Designing a minibinder for flagellar assembly protein H

The target is flagellar assembly protein H from Cyanophyceae, possibly one domain of it: MYDNVCKFLAERFSSDFANWLLNEPIALTELKPTELSLNPIRADSLIFLQSEEVVLHIEFQTSPDEDIPFRMTDYRLRVYRRYPNKEMYQVVIYLKPSNSELVHQNTFELTNLRHQFNVIRLWEENTDIFLNNSGLLPFAVLTRTDNPRETLTQIADLIDSMPNKQQQSDISASTAILSGLKLDQDSVKPLQNIIIIVGA

Starting binder: MSDKEEKEFRIEYLSIRLRLLKKMEDYSDFSGLIKKFEDAIKKVLKSVENKGDYSKALEKAFKAAEKLLEAVAKYLIKNSKKKKN

All structures and binding effects here are computed predictions, not laboratory measurements.

Q: What is the binder replacement L20A predicted to do to the interaction with the target?

A: It loosens it greatly in the model. L20, in the binder's first helix, packs against target A156, T175 and A176. Alanine loses that packing, leaving a backbone hydrogen bond to target S172, and the binder shifts. Such small target residues probably need a large nonpolar partner to reach them. The starting design remains the parent.

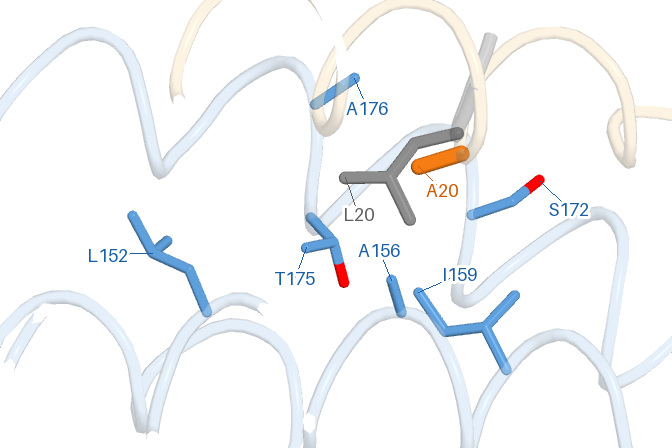
L20A near target A156, T175 and A176, with the old side chain gray, the new one orange and target residues blue. In every panel, a dashed line is a polar contact in that particular model; the text follows the consensus of the predictions, so the two can differ.

Q: Is the L76Y mutant predicted to be a stronger binder?

A: No, it is computed to be weaker. L76, in the third helix, rests on target F8 and A173. Tyrosine keeps both, touches target D170 and hydrogen-bonds to target S169, while binder K83 stops packing on target Q166. The added bonds may not repay the cost of fitting a larger, more polar group.

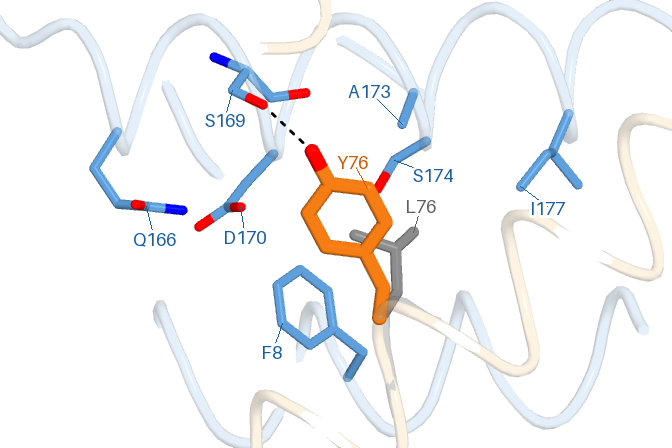
L76Y with target F8, S169, D170 and A173.

Q: Going by the predictions, should E6I/M24R/L69Y be avoided?

A: Yes, predicted binding drops. Position 6 has no steady target contact either way. In the loop after the first helix, M24R trades packing on target A173 for a salt bridge to target D160. Y69, like the leucine, sits on target A176 and I177. The binder shifts and its L21 leaves A176. Lost nonpolar packing may matter, but no replacement can be blamed alone.

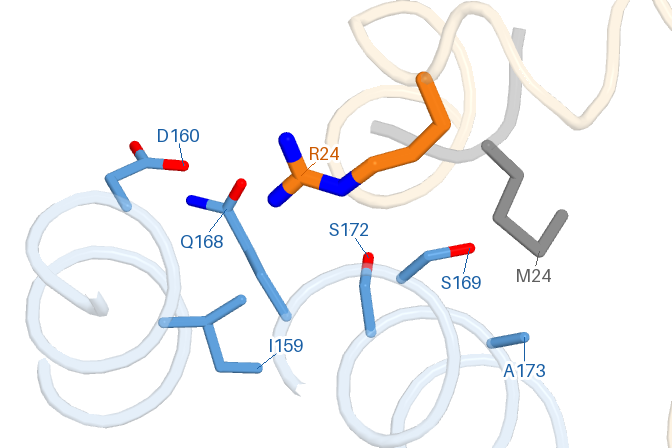
M24R with target D160 and A173.

Q: Is R19F/K23R/A73F something I'd regret ordering, judging by predicted binding?

A: Probably; modelled binding gets worse. F19 still touches target A156 but cannot form arginine's salt bridges to target D157 and D160. R23 keeps lysine's bridge to D160, and F73 extends beyond target M1 to N4, V5 and I177 as the binder shifts. Removing a positive charge beside acidic residues is a plausible cost, though untested alone.

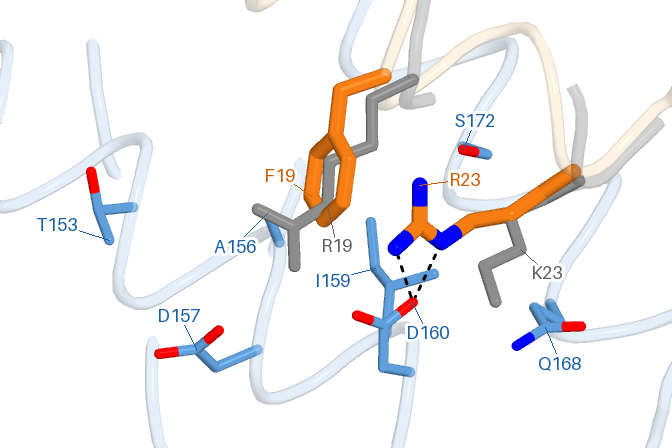
K23R and R19F with target A156, D157 and D160.

Q: Which word fits the L20G mutant's predicted binding: stronger or weaker?

A: Weaker, by a large predicted margin. No reliable bound arrangement emerges. Glycine has no side chain to cover target A156, T175 and A176, and it tends to destabilize helices. Together with L20A, this suggests that leucine's bulk anchors the interface.

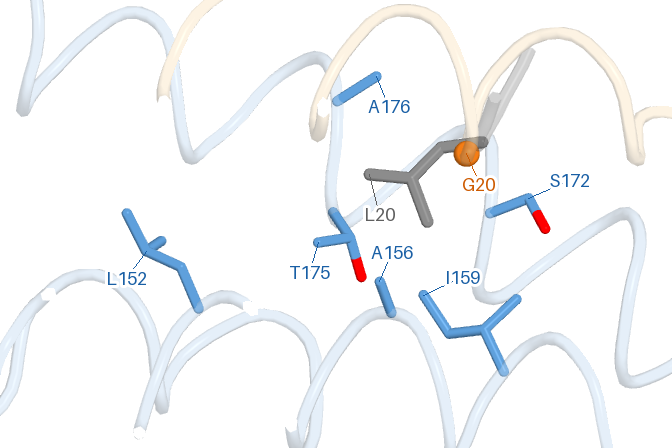
L20G with target A156, T175 and A176.

Q: What does M24E do to the modelled interaction?

A: It is predicted to loosen it. Glutamate gives up methionine's packing on target A173 for a hydrogen bond to target S169. The binder moves, and its Y13 loses contact with target S179. A charged group seems a poor exchange for nonpolar contact here.

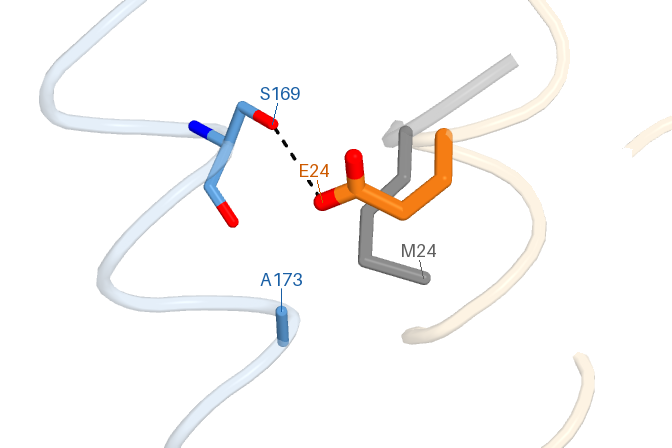
M24E with target S169 and A173.

Q: Is the L21R mutant expected to be a stronger binder?

A: No, it is predicted to be far weaker. Binder L21 packs on target A176, and with arginine the model cannot place the binder with confidence. Alanine offers a charge nothing to pair with, so this spot likely needs a nonpolar side chain.

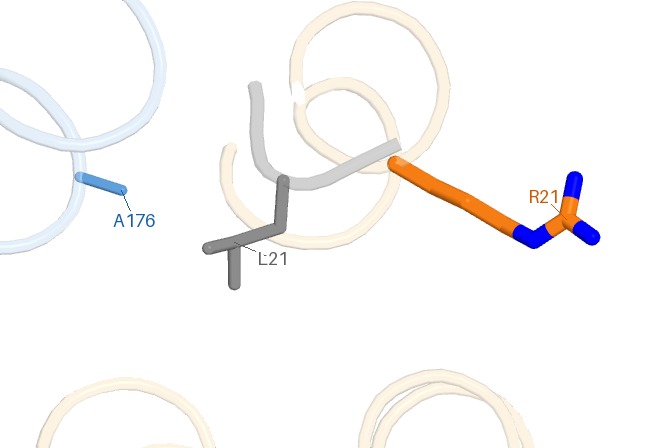
L21R, laid onto the parent's pose, with target A176.

Q: Do the predictions say to avoid E6D/K23W/L76A?

A: Yes, computed binding drops sharply, with no dependable pose. Binder E6 had no steady contact, but tryptophan cannot keep K23's salt bridge to target D160, and alanine offers less than L76 to target F8 and A173. Either loss could contribute.

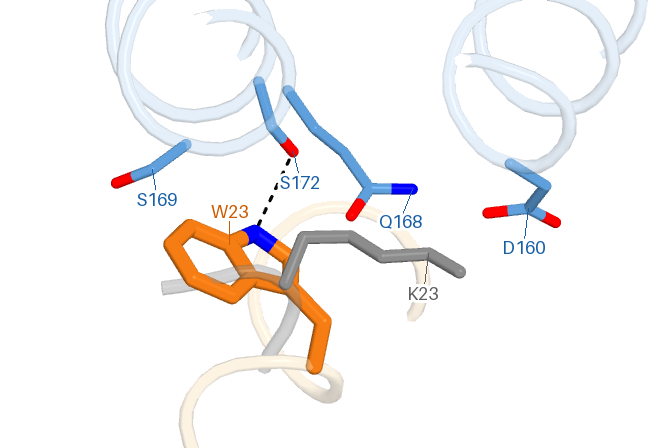
K23W with target D160, Q168 and S172.

Q: Would I regret ordering R17M/V72E/S80D, in terms of predicted binding?

A: Probably; it is expected to bind worse. R17 hydrogen-bonds to the backbone of target A176, whereas methionine only grazes target S179. V72E keeps target I177 but loses A173, and S80D puts a negative charge near target E11. The binder shifts, and any of these changes could be responsible.

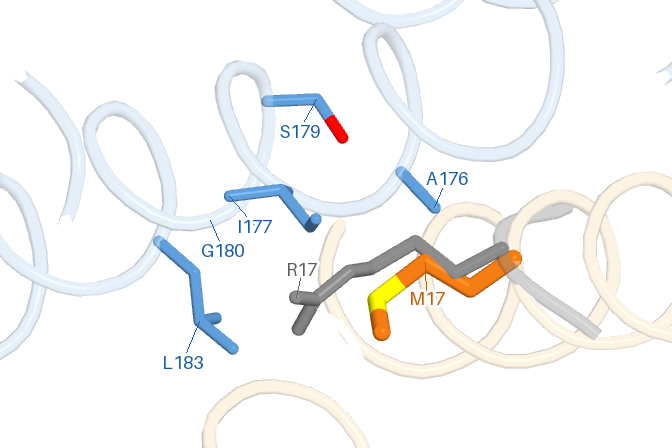
R17M with target A176 and S179.

Q: For R17Q, is predicted binding stronger or weaker?

A: Much stronger, the model says. Glutamine keeps the hydrogen bond to the backbone of target A176 and adds one to target S179, while binder L14 now packs on target L183. A shorter, neutral amide probably suits this uncharged stretch better than arginine. This mutant becomes the parent.

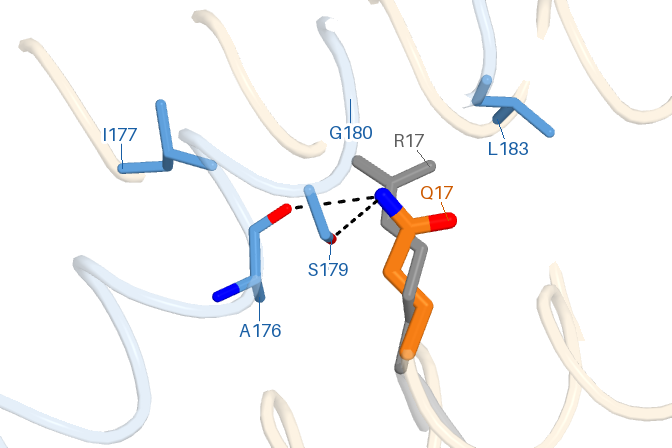
R17Q with target A176 and S179.

Q: What is E12L/K23R/L69R predicted to do to the interaction?

A: Nothing notable; the modelled interaction holds. L12 still packs on target R149 but loses glutamate's salt bridge. R23 keeps the bridge to target D160 and reaches target Q168 and S172. R69 keeps target I177, exchanging A176 for G180. Gains and losses may cancel, and the parent stays.

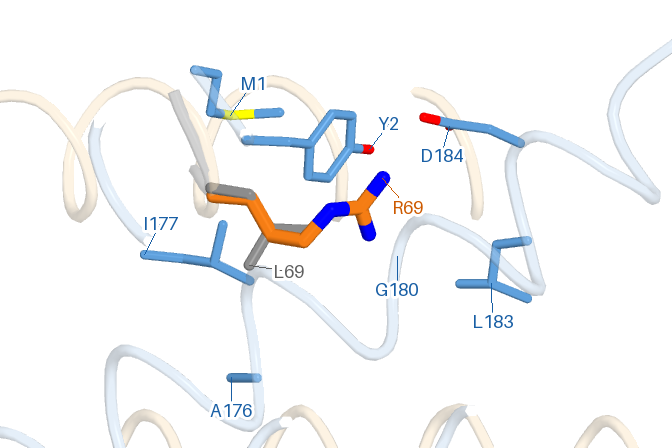
L69R with target A176, I177 and G180.

Q: Is the F9E mutant a stronger binder in the model?

A: No, it is predicted to bind about as well. Binder F9 packs on target P148 and R149, while glutamate forms a salt bridge with R149. Arginine has a nonpolar stem and a charged tip, which may explain why either partner serves. F9 is retained.

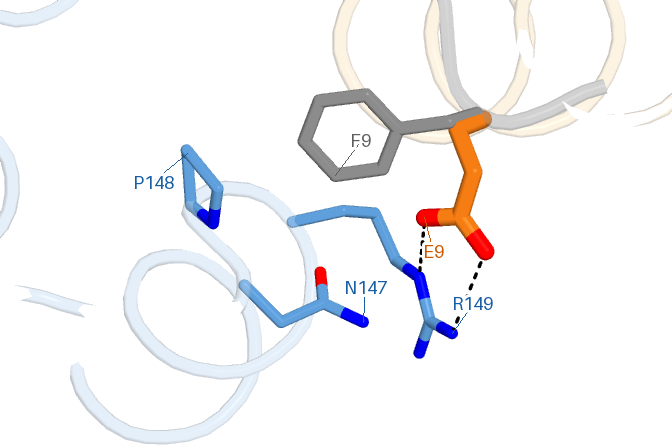
F9E with target P148 and R149.

Q: On predicted binding, should Y13W/N79K/S80H be avoided?

A: No, it boosts computed binding. W13 keeps tyrosine's packing on target L152, S179 and L183, gives up K182, reaches G180 and L191, and adds a hydrogen bond to S179. K79 forms a salt bridge to target D170, where asparagine had no steady contact. H80 stays on target F8 and hydrogen-bonds to target E11. The binder shifts, costing its Q17 the bond to target A176. The larger ring and both polar pairings look complementary, but the credit belongs to the set, which is carried into the new parent.

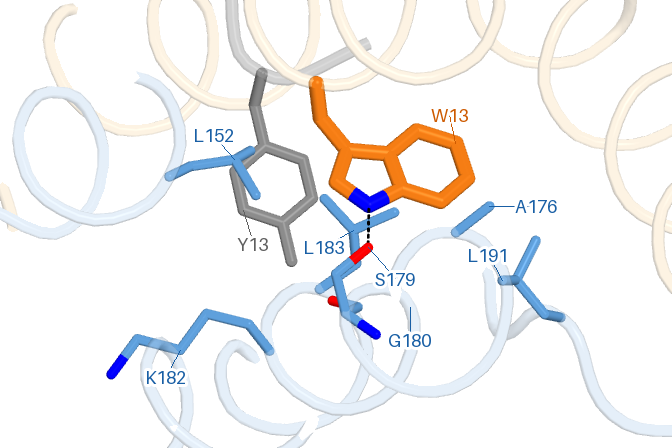
Y13W with target L152, S179, L183 and L191.

Q: Is I77V an order I'd regret, going by predicted binding?

A: Not really; expected binding is essentially unchanged. Valine packs on target N4 as isoleucine does, so the extra carbon appears dispensable. The parent keeps I77.

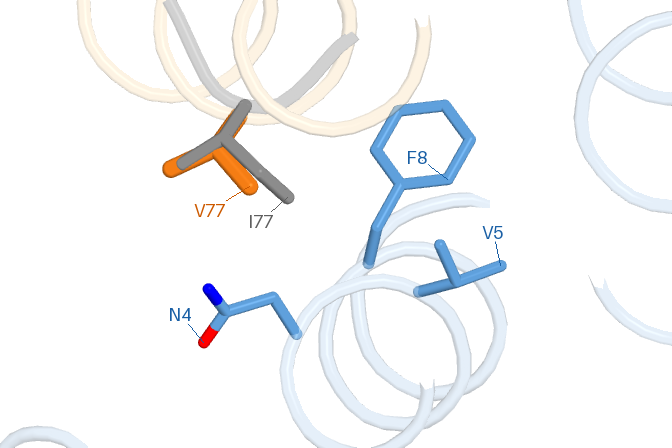
I77V with target N4, V5 and F8.

Q: Stronger or weaker: which describes predicted binding for M1R/I16Y/L69D?

A: Weaker, and greatly so in the model. Binder R1 merely brushes target P148, and Y16 keeps isoleucine's contacts with target L152 and A156. D69 leaves target A176 and hydrogen-bonds to target Y2, N4 and V5. The binder shifts, and its W13 loses the bond to the backbone of target S179. A short acid beside target I177, or crowding at position 16, might outweigh the new bonds; neither is tested alone.

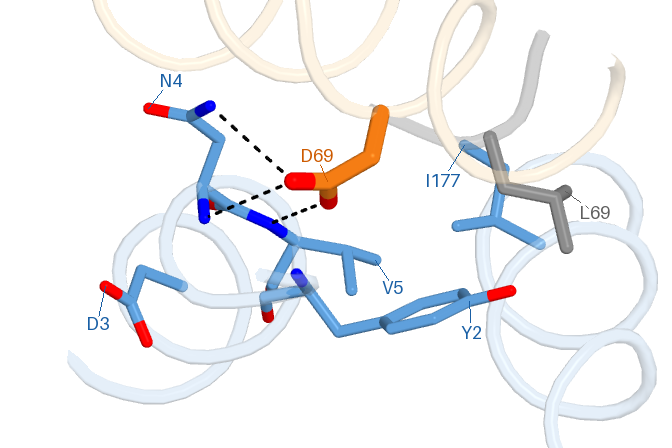
L69D, with the parent laid onto the new pose, near target Y2, N4, V5 and I177.

Q: What does D3E/F9E/M24V do to the predicted interaction?

A: Little; the computed interaction holds. Position 3 has no steady contact either way. E9 exchanges phenylalanine's now broader packing for a salt bridge to target R149, and binder W13 picks up target P148 and R149, perhaps compensating. V24 preserves methionine's contact with target A173. The parent is unchanged.

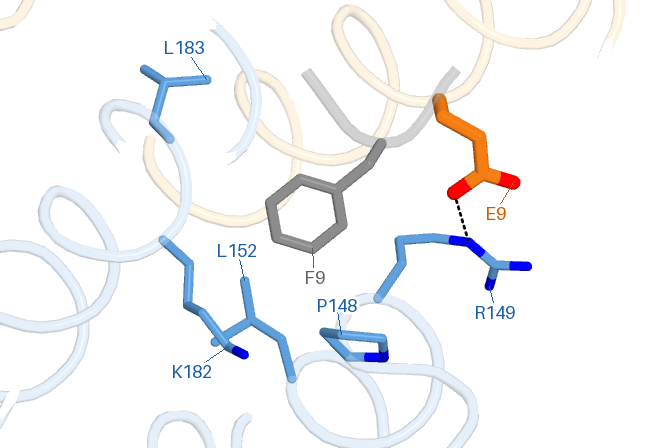
F9E with target P148, R149, L152, K182 and L183.

The best design carries Y13W/R17Q/N79K/S80H and is predicted to bind far better than the start, with a confidently modelled interface: MSDKEEKEFRIEWLSIQLRLLKKMEDYSDFSGLIKKFEDAIKKVLKSVENKGDYSKALEKAFKAAEKLLEAVAKYLIKKHKKKKN

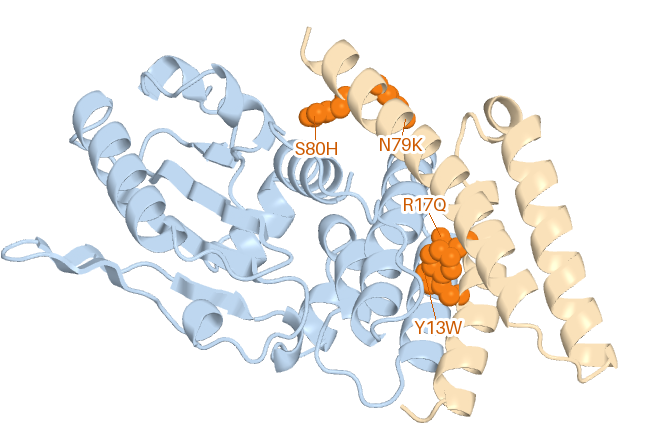
The final complex, with the target pale blue, the binder pale orange and side chains that differ from the start as orange spheres.

The predictions favor a nonpolar center: leucines at binder positions 20 and 21 over target A156, T175 and A176, methionine or valine at 24 on target A173, and leucine at 76 against target F8. They strongly favor glutamine at 17, beside target S179. As a group, they favor tryptophan at 13 near target L152 and L183, lysine at 79 facing target D170, and histidine at 80 facing target E11. The best design also keeps positive charges at 19 and 23 opposite the acidic patch of target D157 and D160. Positions 9 and 77 tolerate the replacements tried.

The predictions argue against shrinking binder L20, or placing arginine at 21, glutamate at 24 or tyrosine at 76. Less certainly, they discourage acids at 69, 72 and 80 and aromatic rings at 19 and 23. New hydrogen bonds seem to help most when the nonpolar packing around them survives.